The starting design was a 74-residue minibinder directed at a LysM domain protein from Eubacteriales, whose sequence here may cover just one domain.

Target: MVVLSLSVSILFHNFSALAERPQTYKYYTEVRVERGDTLWDIATEHITEEYRSINEYIREIKEINHLGATLQYGQVLTIPYYSDVKK

Starting design: SEEEEIEAIFSRIFDKVREKLARRVAAGEISEEAAKRKYRILAVLLRQDRDSALRDPELRKELLDIAREGLKSP

Computed backbone of the complex, before any changes:
Amino acid sequence: MVVLSLSVSILFHNFSALAERPQTYKYYTEVRVERGDTLWDIATEHITEEYRSINEYIREIKEINHLGATLQYGQVLTIPYYSDVKK
Amino acid sequence: SEEEEIEAIFSRIFDKVREKLARRVAAGEISEEAAKRKYRILAVLLRQDRDSALRDPELRKELLDIAREGLKSP
């Protein structure tokens, strides 16, 4: 009885956790542009689930870094992302 | 048709993303579980971008330009 009751409770808690939207926190990291990198490469490597499109994320990266027409090898970009780990 | 071209571009991007993640796993750079998680995220976003390009002529050029940039990466 106790084992079955605990198993149901564990499944219920997991379902409840998936139904709730846990608080996520926005952080920033720095990424150095390597030879041959495109903004698409950098964006797809760092994007998190809170974004609804890759285009949306690239737009934000461009705004944060005041990017012009070209990316330069060795340039350091500030990249946003979300995490459920509070720091 | 333009619709078929959009589908083909995004199909190539799906393949490239899968191949790149597989290469990183084989190289030991990420775990198989991390690659599956990343692919899940990217697949959702790529499907949304494809659907937006199909539905919204005002976003189409921008979305296709971004997708074509993804095809240029190794």
């Amino acid at each position: 009885m106790v084992v079955l009751s605990l198993s149901v409770s564990i499944l219920f808690h997991n379902f409840s956790a998936l139904a709730e939207r846990p608080q996520t926190y926005k952080y920033y990291t720095e990424v150095r542009v390597e030879r041959g990198d495109t903004l698409w490469d950098i964006a797809t490597e760092h994007i998190t689930e809170e974004y609804r499109s890759i285009n949306e994320y690239i737009r934000e990266i461009k705004e944060i870094n005041h990017l012009g027409a070209t990316l330069q090898y060795g340039q350091v970009l500030t990249i946003p992302y979300y995490s459920d780990v509070k720091k | 048709s333009e619709e078929e071209e959009i589908e083909a571009i995004f199909s190539r991007i799906f393949d490239k993303v899968r191949e790149k993640l597989a290469r990183r796993v084989a190289a030991g750079e990420i775990s198989e579980e991390a690659a599956k998680r990343k692919y899940r995220i990217l697949a959702v976003l790529l499907r949304q971008d494809r659907d937006s390009a199909l539905r919204d002529p005002e976003l189409r050029k921008e979305l296709l330009d971004i997708a074509r940039e993804g095809l240029k990466s190794p």

Every structure and effect described here was computed, not measured.

The binder met the target with three helices and a tail. Its first helix lay against the target's Trp40 and Asp41, its second ran along the stretch from Thr44 to Ile54, and its third touched Trp40, Asn55, Ile58 and Arg59. The tail reached Trp40 and Asp41. This design was the first running best, and all mutations were made in the binder.

## Variant 1

L45F/L46I/L59A/S73Y touched two helices and the tail. Leu45 had rested on the target's Ile47, Arg52, Ser53 and Ile54, and Leu46 on Ile54. Leu59 had grazed Arg59, and Ser73 had hydrogen-bonded to Asp41.

The predicted change in binding was a decrease. Phe45 kept the same partners, Ile46 moved to Trp40, Ala59 made no lasting contact and Tyr73 lay on Thr38. The binder's Asp49 lost its backbone bond to Ile54, and its Ile41 left Glu49, suggesting a less well seated second helix.

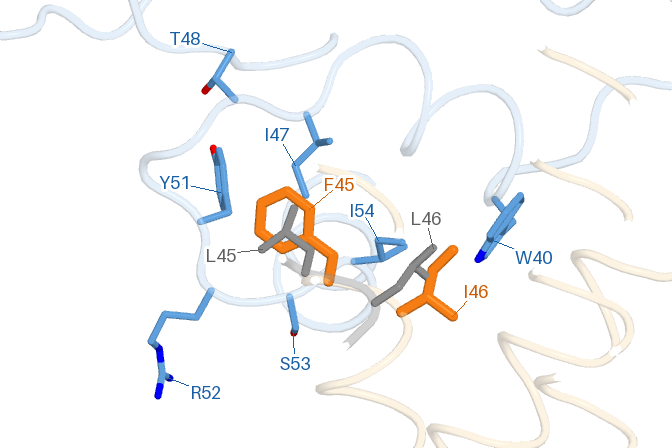
L45F/L46I, with old side chains gray, new ones orange and target residues, including Trp40, Ile47 and Ile54, blue. In every panel, a dashed line is a polar contact in that particular model; the discussion ignores those that don't recur across predictions.

## Variant 2

L42A/I66L replaced Leu42, which had touched the target's Thr44, and Ile66, which had nestled among Trp40, Asn55 and Ile58.

The pair lowered predicted affinity sharply. Ala42 only brushed Thr44 and Ile54, and Leu66 kept just Asn55. The binder shifted and found some new polar contacts, but the thinner packing at both sites probably outweighed them.

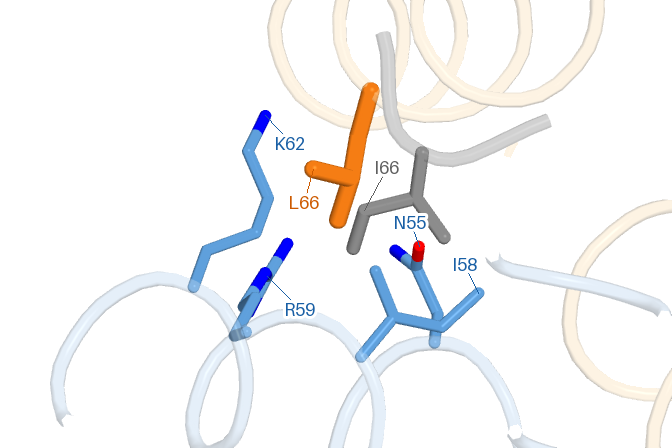
I66L near the target's Asn55, Ile58 and Lys62, with the old binder laid onto the new pose.

## Variant 3

K38N/I41H altered the second helix. Lys38 had hydrogen-bonded to the backbone of the target's Thr44, Glu45 and Ile47, while Ile41 had leaned on Glu49.

In silico, affinity fell far below the running best, and no reliable pose emerged. Asparagine may be too short to reach backbone carbonyls as lysine can, although the histidine's share is unknown.

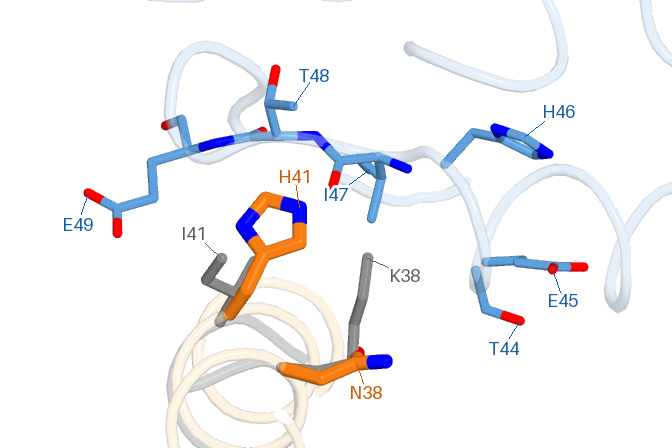
K38N/I41H laid onto the earlier pose, near the target's Thr44, Glu45, Ile47 and Glu49.

## Variant 4

D49S/G70F changed Asp49, which had touched the target's Ser53 and bonded to the backbone of Ile54, and Gly70, which had skimmed Trp40.

Versus the running best, this variant was predicted to bind far worse, and its placement was uncertain. Serine lacks the charge that suits aspartate to backbone NH groups, and a ring at position 70 may have crowded the tail.

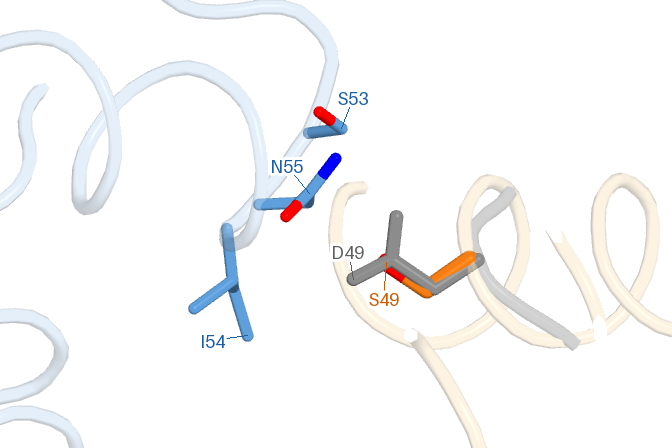
D49S laid onto the earlier pose, beside the target's Ser53, Ile54 and Asn55.

## Variant 5

I41R/E62Q removed Ile41, neighbor of the target's Glu49, and Glu62, which had a hydrogen bond to Asn55 and a salt bridge to Arg59.

The computed change in binding was about nil. Arg41 bonded to the backbone of Tyr51, while Gln62 scarcely reached Asn55. In a shifted pose, the binder's Phe10 found Trp40 and its Lys16 found Gly36 and Asp41, but its Lys20 and Lys38 lost bonds. Gains and losses apparently cancelled, and neither mutation was kept.

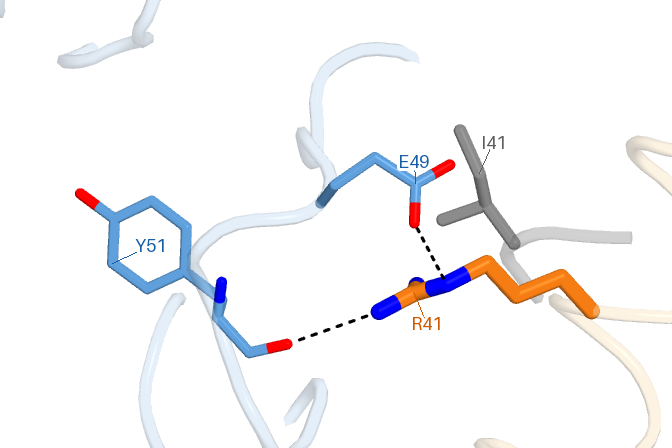
I41R with the target's Glu49 and Tyr51.

## Variant 6

I13F/K20A/L45K/D49S spanned two helices. Ile13 had touched the target's Trp40, Lys20 had paired with Asp41, Leu45 had covered the patch around Ile47 and Ile54, and Asp49 had held the Ile54 backbone.

These mutations cut predicted affinity severely and left no dependable pose. Placing a charge against hydrophobic residues while removing two polar anchors could explain this, but the effects could not be separated.

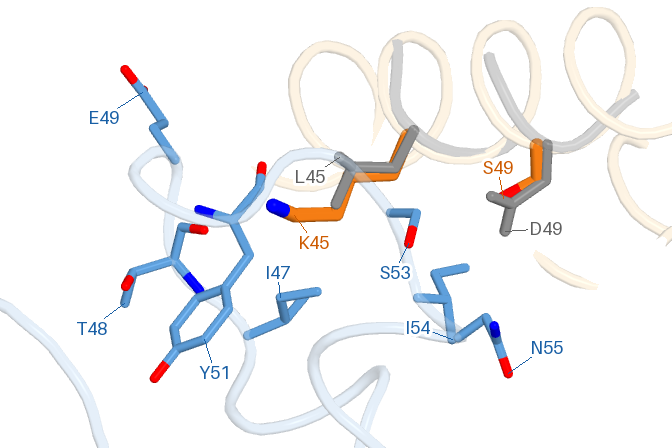
L45K/D49S laid onto the earlier pose, near the target's Ile47, Ser53 and Ile54.

## Variant 7

R24T/D49R/E62K/L63M involved all three helices. Arg24 had grazed the target's Glu45, Asp49 had bonded to Ile54, Glu62 had engaged Asn55 and Arg59, and Leu63 had rested on Asn55.

Modelled affinity declined steeply relative to the running best, with no trustworthy arrangement. The two charge reversals were plausible causes: lysine would repel the target's Arg59, and arginine cannot accept a backbone hydrogen bond as aspartate does.

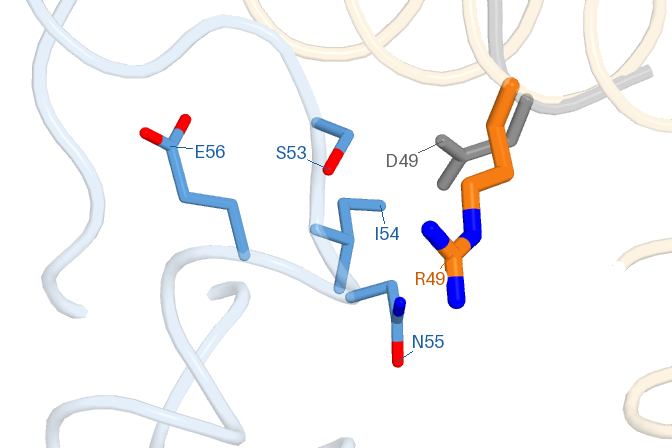
D49R laid onto the earlier pose, beside the target's Ser53, Ile54, Asn55 and Glu56.

## Variant 8

V17A/K20L/K38R/Q48E changed two light contacts, Val17 by the target's Trp40 and Gln48 by Arg52 and Ser53. It also replaced Lys20, partner of Asp41, and Lys38, which had bonded to the backbone around Thr44.

Against the running best, it was expected to bind much worse, and it had no convincing pose. Losing the Lys20 salt bridge may have contributed, but no single mutation could be blamed.

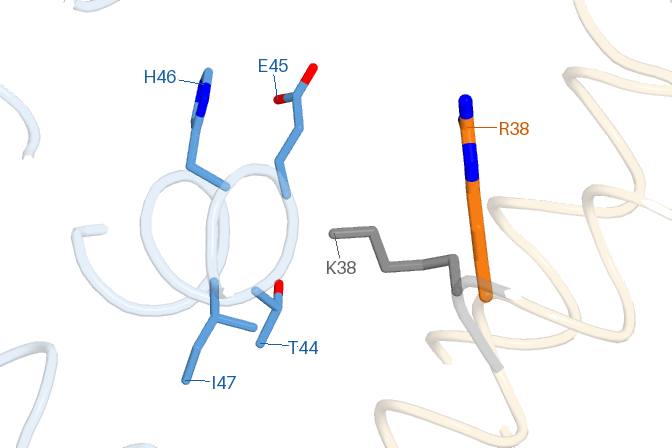
K38R laid onto the earlier pose, with the target's Thr44, Glu45, His46 and Ile47.

## Variant 9

I13V/K38R/I66N/A67G altered Ile13, on the target's Trp40, and Lys38, on the backbone of Thr44, Glu45 and Ile47. It also changed Ile66, among Trp40, Asn55 and Ile58, and Ala67, which had no lasting contact.

The predicted change in binding was an increase, and all four mutations entered the running best. Val13 stayed on Trp40, Arg38 bonded to the Thr44 and Ile47 backbone, and Gly67 skimmed Thr38 and Trp40. Asn66 packed against Leu39, Trp40 and Ile58, hydrogen-bonded to Asn55 and Lys62, and paired its backbone with that of Leu39.

The pose shifted, bringing the binder's Phe10 to Trp40 and its Lys16 to Gly36 and Asp41, while its Lys20 left Asp41. An amide plausibly suited the partly polar site at position 66 better than either isoleucine or leucine, though it was never tested alone. Arginine at position 38, also present in variant 8, was evidently tolerable in this setting.

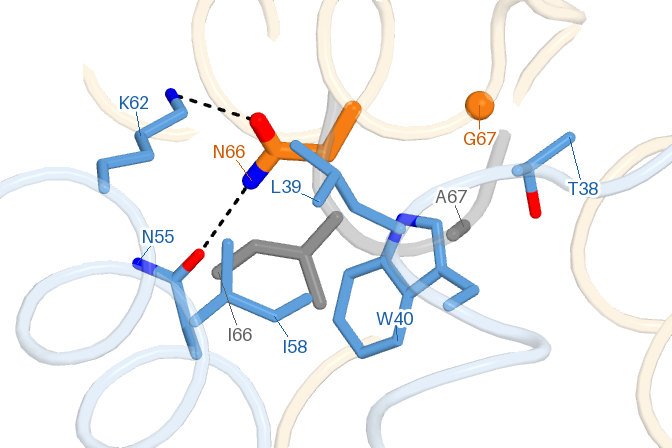
I66N/A67G near the target's Leu39, Trp40, Asn55 and Lys62, with the old binder laid onto the new pose.

## Variant 10

Q48E/L71Y changed Gln48, at the edge of the target's Arg52, and the tail's Leu71. That leucine now touched the target's Thr70 and paired its backbone with the target's Leu71 and Tyr73.

The mutations left predicted affinity about where it was and were not retained. Glu48 made no stable contact, and Tyr71 lost Thr70 but kept both backbone bonds. The tail's hold here may have depended mostly on its main chain.

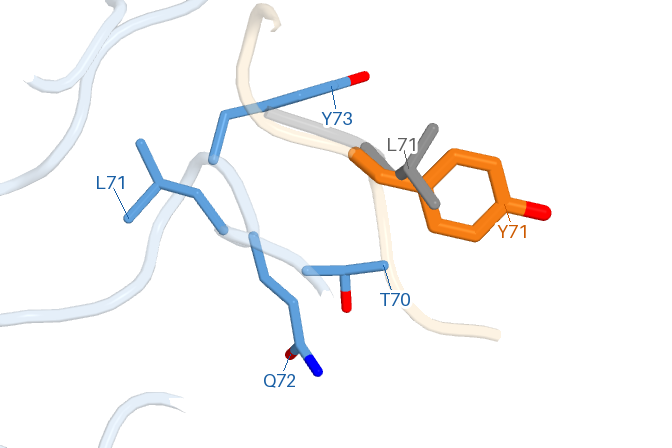
L71Y beside the target's Thr70, Leu71, Gln72 and Tyr73.

## Variant 11

R38L/E69Y replaced Arg38, bonded to the backbone of the target's Thr44 and Ile47, and Glu69, which lay against Gly36.

In silico, affinity dropped well below the running best. Tyr69 still touched Gly36, but Leu38, whose side chain cannot donate hydrogen bonds, lost its hold. The tail also let go of the target's Thr70 and Tyr73, so both ends of the interface may have suffered.

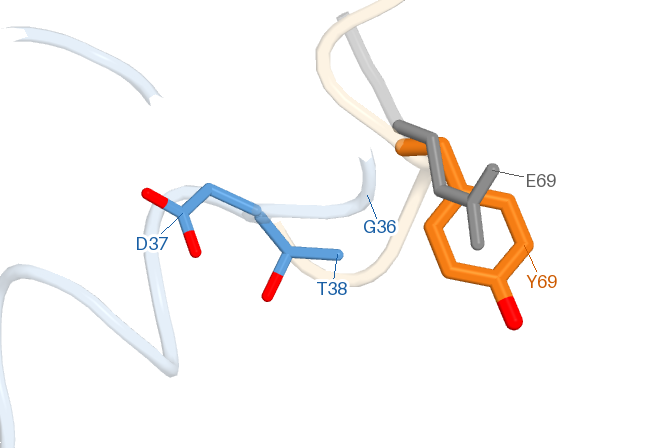
E69Y with the target's Gly36, Asp37 and Thr38.

## Variant 12

D49M/L63F/G67V/P74L changed three residues around the target's Trp40. Asp49 had touched it and bonded to the Ile54 and Asn55 backbone, Leu63 had packed on it and Asn55 and bonded to it through the main chain, and Gly67 had skimmed it. Pro74 had grazed Gln72.

Versus the running best, predicted binding was far worse, and no credible pose remained. Larger side chains may have crowded the tryptophan, and methionine could hardly replace aspartate's bonds.

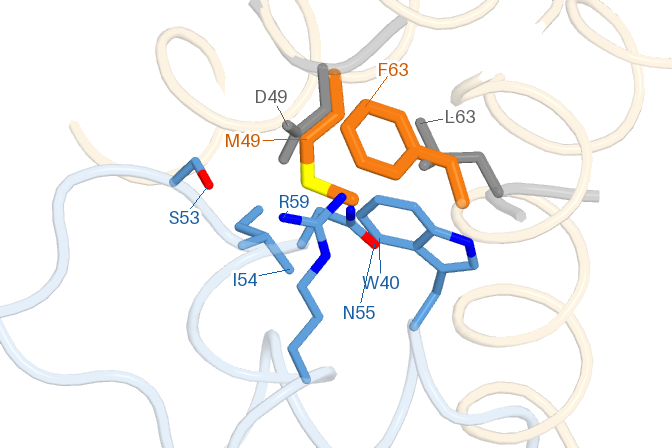
D49M/L63F laid onto the earlier pose, near the target's Trp40, Ile54 and Asn55.

## Variant 13

K16E/L42I/L63R/P74T replaced Lys16, which had bridged to the target's Asp41 and bonded to the Gly36 backbone. Leu42 had touched Thr44, Leu63 had sat on Trp40 and Asn55, and Pro74 had brushed Gln72.

The computed change in binding was a large decrease, with the binder's position unresolved. Glu16 would face a like charge in Asp41, and Arg63 would bring charge into a packed site. Either might have been responsible.

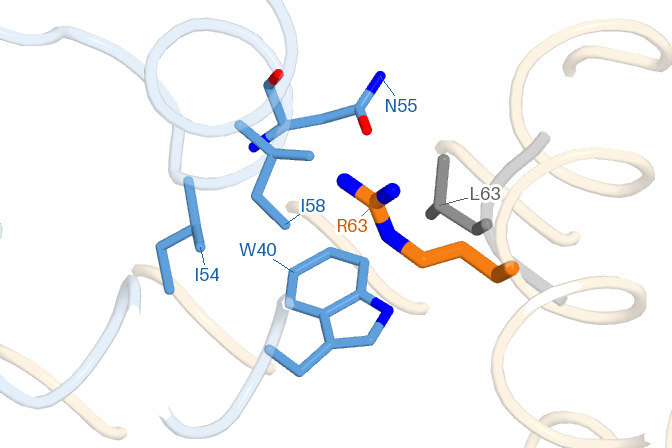
L63R laid onto the earlier pose, near the target's Trp40, Ile54, Asn55 and Ile58.

## Variant 14

L46V/L71I changed Leu46, which spanned the target's Trp40 and Ile54, and the tail's Leu71, paired with the target's Leu71 and Tyr73.

This pair lowered predicted affinity. Ile71 preserved the tail contacts, but Val46 reached only Ile54, and the binder's Asn66 slipped off Trp40. Like isoleucine in variant 1, valine touched only one of the two partners, hinting that leucine's shape fitted better.

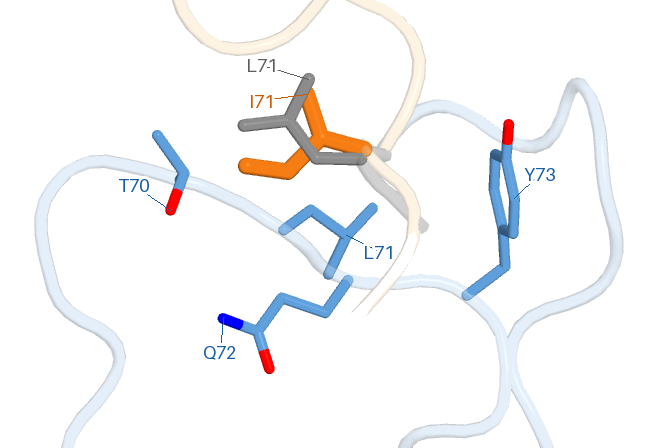
L71I beside the target's Thr70, Leu71, Gln72 and Tyr73.

## Variant 15

I41F replaced a second-helix isoleucine that, in the current pose, hardly reached the target's Glu49.

Modelled affinity improved over the running best, and the mutation was carried forward. Phe41 packed against both Thr48 and Glu49. As the only change, it earned the credit, probably because its broad ring covered loop surface that isoleucine had left exposed.

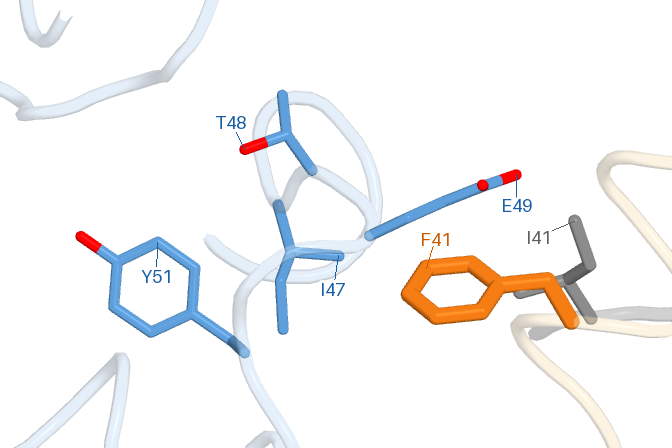
I41F with the target's Ile47, Thr48, Glu49 and Tyr51.

## Variant 16

I9L/P74Q changed Ile9, which had just grazed the target's Trp40, and Pro74, which had no lasting contact.

Versus the running best, it was predicted to bind better, and both mutations were kept. Leu9 now packed against Trp40, while Gln74 remained free. Added cover for the tryptophan was the likelier cause, though the two were not separated.

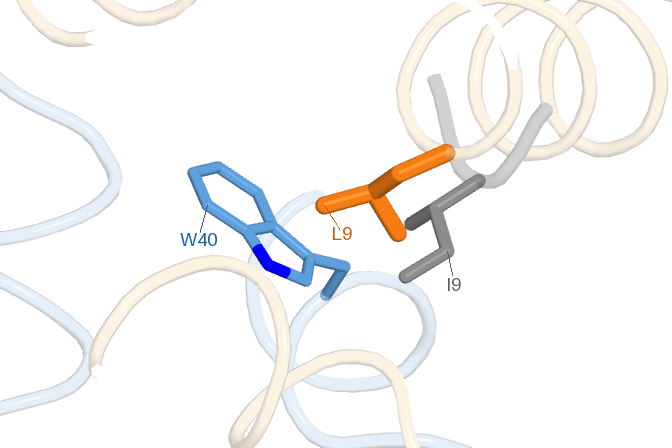
I9L beside the target's Trp40.

## What the predictions favored

The overall best carried I9L/I13V/K38R/I41F/I66N/A67G/P74Q. Its modelled interface was confident, and it was predicted to bind far better than the start.

Final design: SEEEEIEALFSRVFDKVREKLARRVAAGEISEEAAKRRYRFLAVLLRQDRDSALRDPELRKELLDNGREGLKSQ

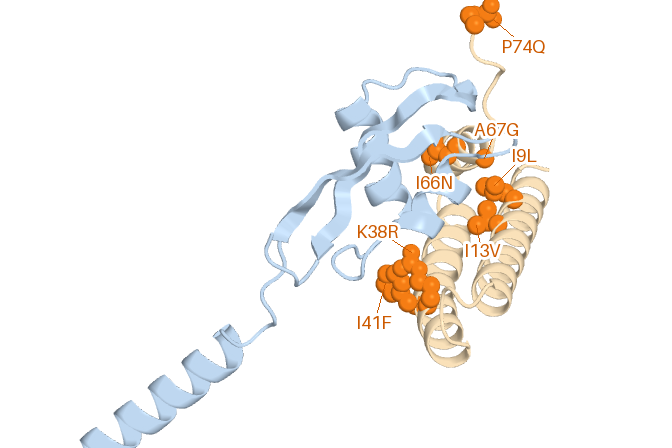
The final complex, with the target pale blue, the binder pale orange and side chains that differ from the start as orange spheres.

The predictions favored enclosing the target's Trp40 with the binder's Leu9, Phe10, Val13, Leu46 and Leu63. They also favored leucines at binder positions 42 and 45, against Thr44 and Ile54, and an aromatic ring at position 41, over Thr48 and Glu49.

Around this packing, they favored well-matched polar groups on the binder: Lys16 for the target's Asp41, a long cationic donor at position 38 for the Thr44 and Ile47 backbone, Asp49 for the Ile54 and Asn55 backbone, and an amide at position 66 for Asn55 and Lys62. Glu62 paired with Arg59 but appeared less essential, and the tail held the target's strand largely through backbone bonds.

The changes to avoid, all inferred from combined mutations, were replacing the binder's Asp49 or Leu63, shortening or β-branching Leu42 or Leu46, removing the long donor at position 38, and reversing charges that faced the target's Asp41 or Arg59.